The target is a TerB family tellurite resistance protein from Cryomorphaceae, or possibly one domain of it. The site combines a helical surface, rich in charged side chains, with a neighboring loop of aromatic and greasy ones. The binder is an antibody Fv with heavy and light chains, and numbering is sequential along each chain. All structures and binding outcomes here are computed, not measured.

Target: MIEIKKAFQKLTEDELNQLLDTPVWMALLAAHVGDGKVSEDERAEAVKLAHLRTFTSQKSLREFYALVDQRFETRFDLLLKRVPKKHEDSVVFIEAQVKRGHALLLKVDPDLAIDMEDSLESFYKHVFNADKSFFQYFALPIFSARLDKHSKYDFDEGGD

Starting antibody: VH: EVKLEESGAELVRPGASVTLSCAASGYTFIRHEMHWVKQPPVGGLEWIGTLNPRKGRTAYNQNFKGRATLTADKSSSTAYMELRSLTSEDSAVYYCTRVSYEFSSGDPSIVLDYWGQGTSVTVSS VL: DIQMTQSPSSLSASLGGKVTITCQSSQDVAGFLGWYQHKPGKGPRLLIHYGTSLQPDIPSRFSGSGSGRDYSFSISNLEPEDTATYYCLQLLSLPYTFGAGTKLELK

The predicted pose of the binder on its target:
Amino acid sequence: MIEIKKAFQKLTEDELNQLLDTPVWMALLAAHVGDGKVSEDERAEAVKLAHLRTFTSQKSLREFYALVDQRFETRFDLLLKRVPKKHEDSVVFIEAQVKRGHALLLKVDPDLAIDMEDSLESFYKHVFNADKSFFQYFALPIFSARLDKHSKYDFDEGGD
Amino acid sequence: EVKLEESGAELVRPGASVTLSCAASGYTFIRHEMHWVKQPPVGGLEWIGTLNPRKGRTAYNQNFKGRATLTADKSSSTAYMELRSLTSEDSAVYYCTRVSYEFSSGDPSIVLDYWGQGTSVTVSS
Amino acid sequence: DIQMTQSPSSLSASLGGKVTITCQSSQDVAGFLGWYQHKPGKGPRLLIHYGTSLQPDIPSRFSGSGSGRDYSFSISNLEPEDTATYYCLQLLSLPYTFGAGTKLELK
């Protein structure tokens, strides 16, 4: 609790809500990039994955996912209503929401932000077995010196 | 004082490959995506692709997929673009540019805030 | 792909005057639009982010407006150094796409 409050202290309430909605937007993006419709099975699977993250995520992220889970199902239904009906417009609209949530990680504590980026990327990949190519666009401009030891051989896309 | 220093002009034959470099300084290299942009002699700018230097992830414009390869060397803070199977249509100036975020507008936005000076590539028969 | 329609393709204007350039996207870019100045022999320079917001060290005679699909860029009190090509760029959806550019020349 104290760690999560401190990690998010630079976020406004609206920004925090945008960040907490980001897994919902990722689930909606995965569905709309696919066949453009959200089935009841897809909805149920997304809700289940968000709930599983409350206890399967690394310890530093369990509080984040607990906050996400408290509202995930309700937010899924509400945010889906805001999505434009035309498929090409819906994908772009949802992409904008995901990008805004991702950008807010710059205002999160740098050590947690790296873990959150990796975890959100994993969430997107696992919801509906989504195509990982979309998330290849994102990198955080983070000042932390705790980033992984580099490898000259790991810059190729293939193995995230 | 962010700087992106690109490699010098290249004169190459059709079918060959070229590797361009972009040396970054004045910021922490692995914290920012590096993008590449083509400026042909006639026409506007065309986005080529992006590299995440922390994870090594890339994404490419379909027009360049399979012919362009983006890499980086973290220890020298240098990004590279290899272009293969060159034709006269690849004659252009190529820029590297850094991704950053702006929050001053109330909503987060993505920007290309610093650019290299450009590398001229001439493909001649 | 999001198409960016920029007009006009060229402008000629007098010192001290005002010009306006427009950029229309084929889809709502949600403010993920920037304006860039490009001079020969140099890399482009970011002037405006989020469609409307001026970069910190850019003079206030540059301005941007618009939202959604329709964006405008203006330069007032034109100075000789404003001779350049100006581009809009969307950074929302891959592939990222530029407008065709507007070449500005001062008389």

Each candidate is built on the best design so far, called the reference, and compared with it.

The first candidate combines heavy Lys55Arg and Glu102Arg. Lys55 forms salt bridges with target Asp118 and Glu121, while Glu102 has no lasting contact. This variant is predicted to bind more strongly than the starting design and becomes the reference. Arg55 keeps the bridges, and Arg102 stays unengaged. Arginine's broad charged tip may suit the acidic pair, but the contacts do not explain the gain.

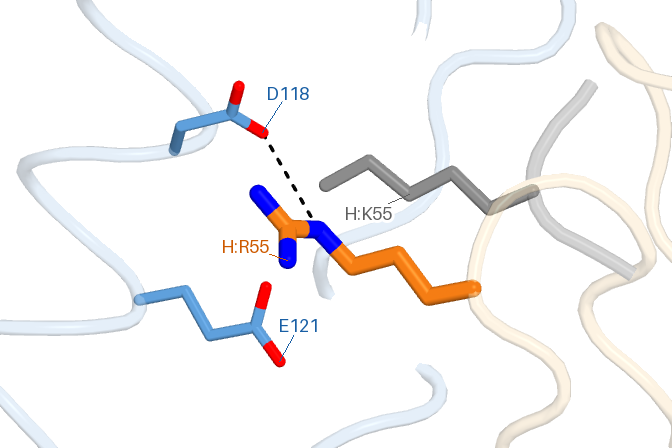
Heavy Lys55Arg beside target Asp118 and Glu121, with the old side chain gray, the new one orange and target residues blue. These views use one predicted model apiece and draw its polar contacts as dashes; the description keeps to bonds found in a majority of the models.

Next come heavy Arg57Glu and light Gln27Leu. Arg57 pairs with target Glu121 but sits near the like-charged Lys125, and Gln27 grazes target Glu88, Asp89 and Val92. In the model this looks like a better binder, so both substitutions carry forward. Glu57 makes the opposite trade, pairing with Lys125 while sitting near Glu121. Leu27 settles against Glu88 and Val92, and that snugger nonpolar contact may contribute.

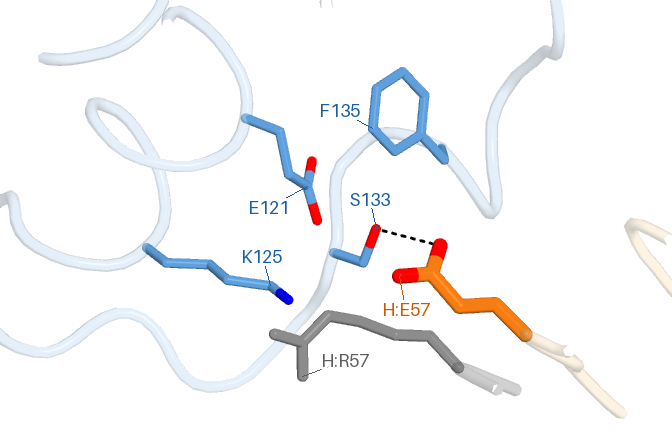
Heavy Arg57Glu with target Glu121 and Lys125.

Heavy Arg31Tyr and Glu57Tyr replace an arginine resting on target Phe143 and the glutamate paired with Lys125. Here is the computed call: binding is roughly flat, and the reference stays. Tyr31 only brushes target Ser144 and Ala145, and Tyr57 skims Leu140. Losing attraction and repulsion together at heavy 57 may even out.

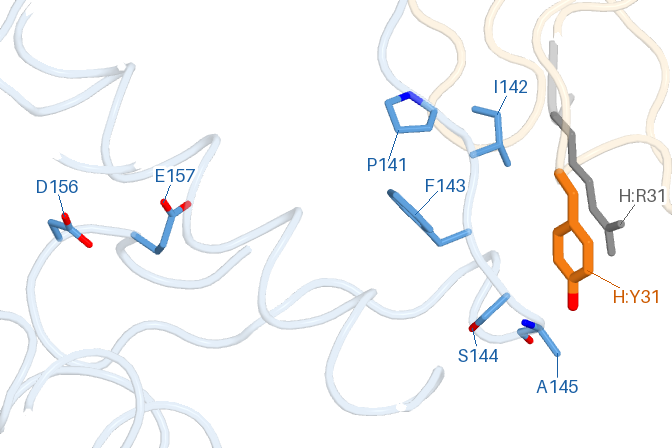
Heavy Arg31Tyr with target Phe143, Ser144 and Ala145.

Heavy Pro108Thr is paired with light Leu92His. Pro108 lies against target Arg100 and Ala103. Leu92 covers target Val92, Glu95 and Ala96, and its backbone hydrogen-bonds to Lys99. The predicted interaction loses much of its strength, with no reliable pose. Threonine could loosen the heavy CDR3 loop, or polar histidine could sit badly on leucine's patch.

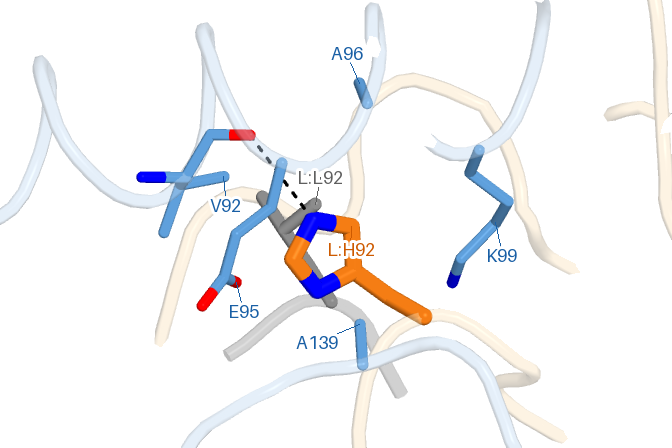
Light Leu92His with target Val92, Glu95, Ala96 and Lys99.

Light Ala30Lys and Leu92Ile alter that same leucine and an alanine whose backbone hydrogen-bonds to target Arg100. Versus the reference, this variant is predicted to be by far the weaker binder. No dependable pose emerges. Lysine may repel Arg100, and isoleucine branches closer to the backbone than leucine, which could spoil the fit.

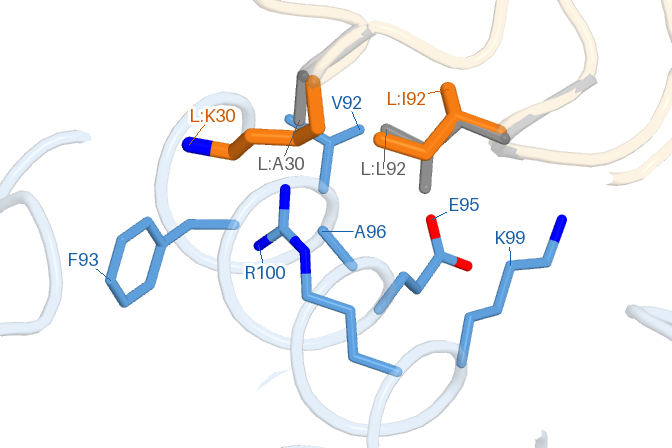
Light Leu92Ile and Ala30Lys, laid onto the earlier design's pose, with target Val92, Ala96 and Arg100.

Heavy Tyr101Lys arrives with light Leu27Tyr. Tyr101 nestles among target Ala103, Leu106, Phe138, Leu140 and Pro141 and hydrogen-bonds to the backbone of Ala139, while Leu27 rests on Glu88 and Val92. The predicted consequence is greatly weakened binding. The placement is uncertain, but a charge in such greasy surroundings is a plausible cost, as is extra bulk at light 27.

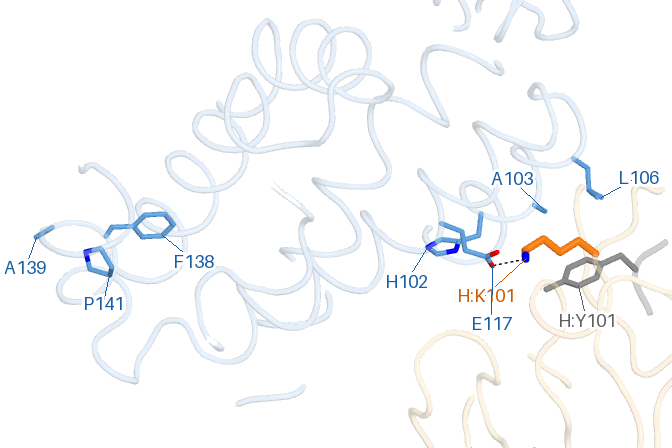
Heavy Tyr101Lys with target Ala103, Leu106, Phe138 and Pro141.

Heavy Gly26Asn and light Leu27Ile change a glycine with no stable contact and the leucine on target Glu88 and Val92. This variant is expected to show far weaker binding. Asn26 remains unengaged, and Ile27 moves onto target Asp89 and Val92. Light Arg69 loses its salt bridge to Asp89, and light Leu92 leaves target Glu95. Isoleucine may disturb its neighbors, or the heavy loop may need glycine's flexibility.

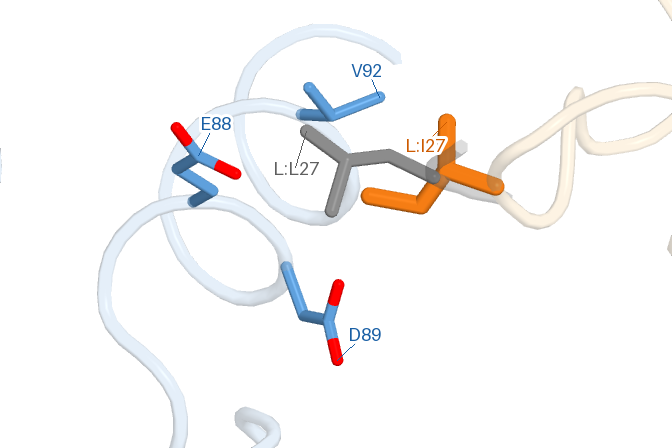
Light Leu27Ile with target Glu88, Asp89 and Val92.

Heavy Glu33Gln and Ile110Glu replace a glutamate touching target Ala139 and an isoleucine lying against Lys99 and Phe138. The modelled variant looks like a better binder and becomes the reference. Glu110 forms a salt bridge with Lys99, and Gln33 spreads across Tyr137, Phe138 and Ala139. Heavy Thr50 and Asn52 also reach Tyr137, with Asn52 hydrogen-bonding to the Phe138 backbone. Together, the substitutions seem to move negative charge from a nonpolar loop to a spot where it has a partner.

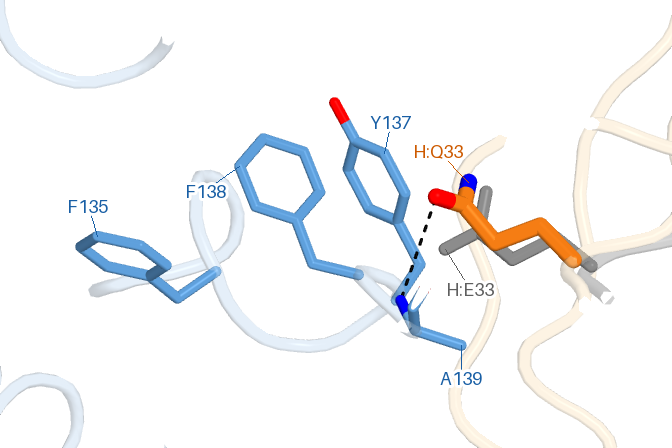
Heavy Glu33Gln with target Tyr137, Phe138 and Ala139.

Heavy Arg55Phe and light Leu92Tyr swap out the arginine bridging target Asp118 and Glu121 and the leucine over Val92, Glu95 and Ala96. The computed call is that binding is sharply down, with no trustworthy pose. Phenylalanine cannot form salt bridges, and tyrosine may be too large for leucine's place.

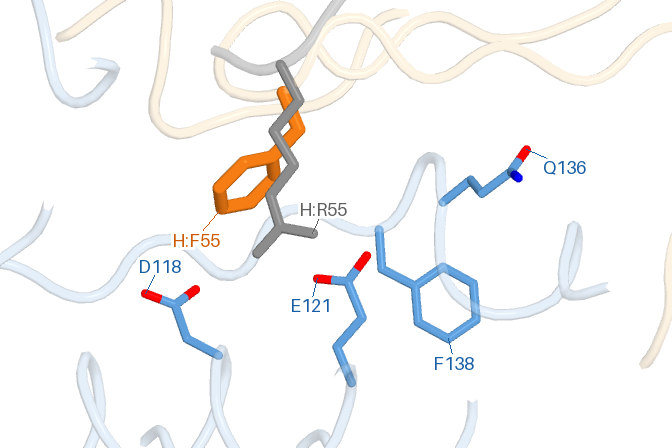
Heavy Arg55Phe, laid onto the earlier design's pose, with target Asp118 and Glu121.

Light Asp28Ser and Tyr96Thr affect an aspartate grazing target Val92 and a tyrosine that hydrogen-bonds to Lys99 and Tyr137. The modelled interaction loses strength against the reference. Ser28 still grazes Val92, but Thr96 is probably too short to reach either partner. As the pose shifts, heavy Arg31 and His32 leave target Pro141, and heavy Gln33 leaves Tyr137.

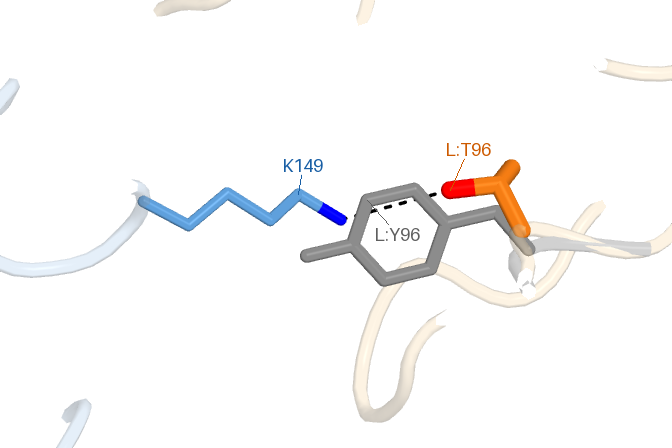
Light Tyr96Thr, with the old binder laid onto the new pose and target Lys149 drawn.

Heavy Pro108Leu and light Ser93Asn change the proline on target Arg100 and Ala103 and a serine hydrogen-bonded to Glu95. The model makes this much the weaker binder. Both positions keep their partners, and Asn93 adds target Val92, yet the same heavy chain contacts with Pro141 and Tyr137 vanish. Proline may matter for loop shape, which would also fit the threonine result.

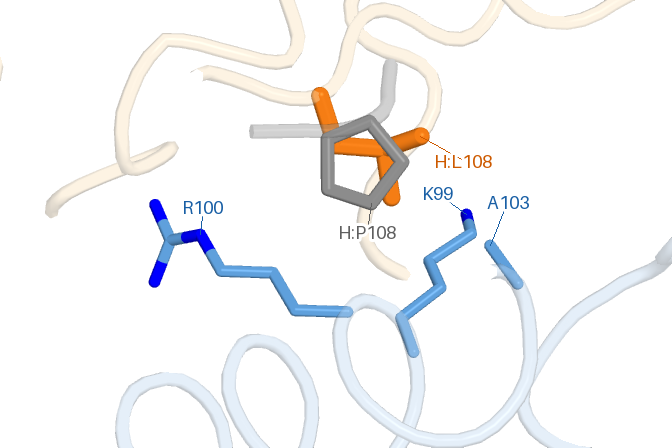
Heavy Pro108Leu with target Lys99, Arg100 and Ala103.

Heavy Ala59Lys and light Ala30Glu enlarge two alanines, one against target Tyr137 and the other bonded through its backbone to Arg100. The expected consequence is weakened binding. Glu30 keeps that bond, adds a salt bridge to Arg100 and touches target Ala96. However, Lys59 merely skims target Phe135, and the heavy chain again loses contacts with Pro141 and Tyr137. Those losses may outweigh the new bridge.

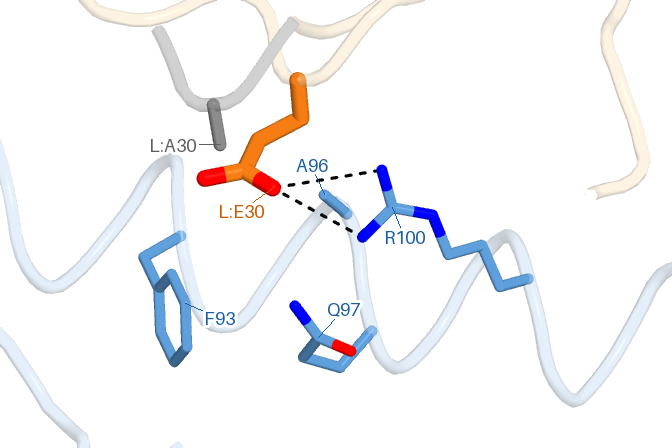
Light Ala30Glu with target Ala96 and Arg100.

Heavy Tyr101Trp and light Leu27Lys revisit the tyrosine among target Ala103, Leu106, Leu140 and Pro141 and the leucine on Glu88 and Val92. This variant is predicted to bind more weakly. Both keep their contacts, with Trp101 also reaching target Lys99 and Lys27 hydrogen-bonding to the Glu88 backbone. The larger ring may displace the target loop, since heavy Gln33 slides from Tyr137 toward Ile142 and heavy Arg31 and His32 lose Pro141.

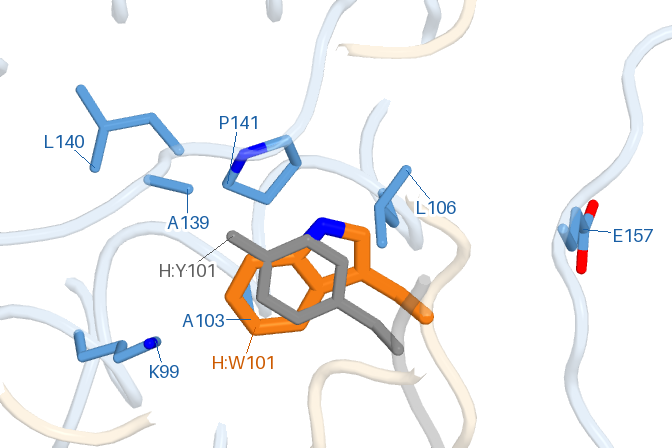
Heavy Tyr101Trp with target Lys99, Ala103, Leu106 and Pro141.

Heavy Gln33Tyr and Arg54Phe replace the glutamine spanning target Tyr137 to Ala139 and an arginine paired with Asp118. The prediction looks like a worse binder. Tyr33 shifts to Ala139 and Leu140, while Phe54 gives up the salt bridge and leans on target Arg146. The new rings apparently cannot make up for the lost charge pair and the contacts lost at Tyr137 and Pro141.

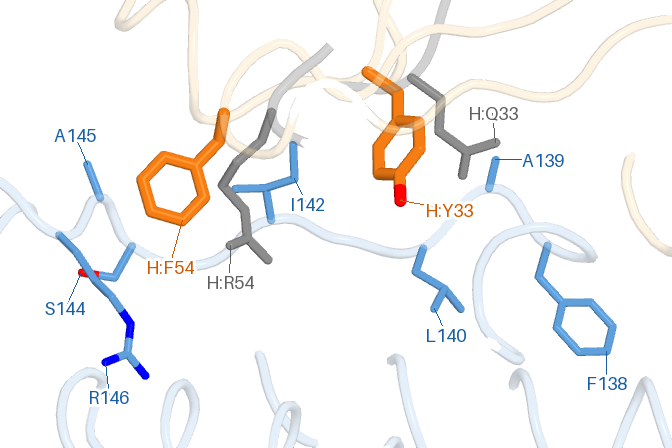
Heavy Gln33Tyr and Arg54Phe with target Ala139, Leu140 and Arg146.

The best design overall carries heavy Glu33Gln, Lys55Arg, Arg57Glu, Glu102Arg and Ile110Glu, plus light Gln27Leu. It is predicted to bind far better than the starting antibody, with a confidently modelled interface.

Final antibody: VH: EVKLEESGAELVRPGASVTLSCAASGYTFIRHQMHWVKQPPVGGLEWIGTLNPRRGETAYNQNFKGRATLTADKSSSTAYMELRSLTSEDSAVYYCTRVSYRFSSGDPSEVLDYWGQGTSVTVSS VL: DIQMTQSPSSLSASLGGKVTITCQSSLDVAGFLGWYQHKPGKGPRLLIHYGTSLQPDIPSRFSGSGSGRDYSFSISNLEPEDTATYYCLQLLSLPYTFGAGTKLELK

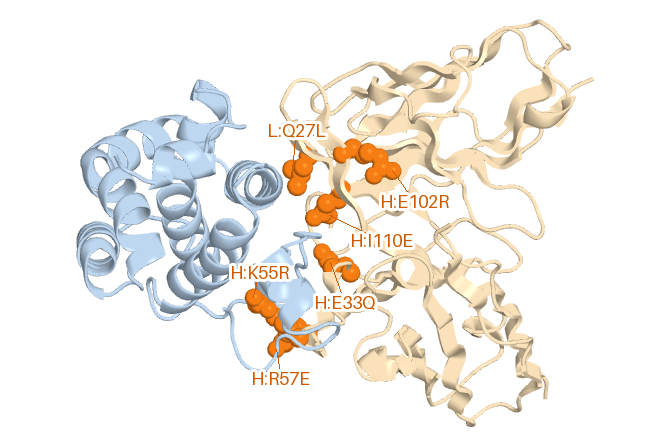
The whole final complex, with the target pale blue, the binder pale orange and side chains that differ from the start as orange spheres.

Substitutions always came in pairs, so individual preferences are inferences. On the target's helices, the predictions favor matched charges: arginines at heavy 54 and 55 for Asp118 and Glu121, glutamate at heavy 110 for Lys99, and arginine at light 69 for Asp89. They favor leucines at light 27 and 92 around target Val92, proline at heavy 108, and tyrosine at heavy 101 between helix and loop. Along target Tyr137 to Pro141, they favor neutral glutamine at heavy 33, small alanine at heavy 59 and a hydrogen-bonding tyrosine at light 96, which also reaches Lys99. They argue against trading the heavy 54 and 55 arginines for rings, reshaping the leucines or proline, and adding contacts at the expense of the hold on target Tyr137 and Pro141.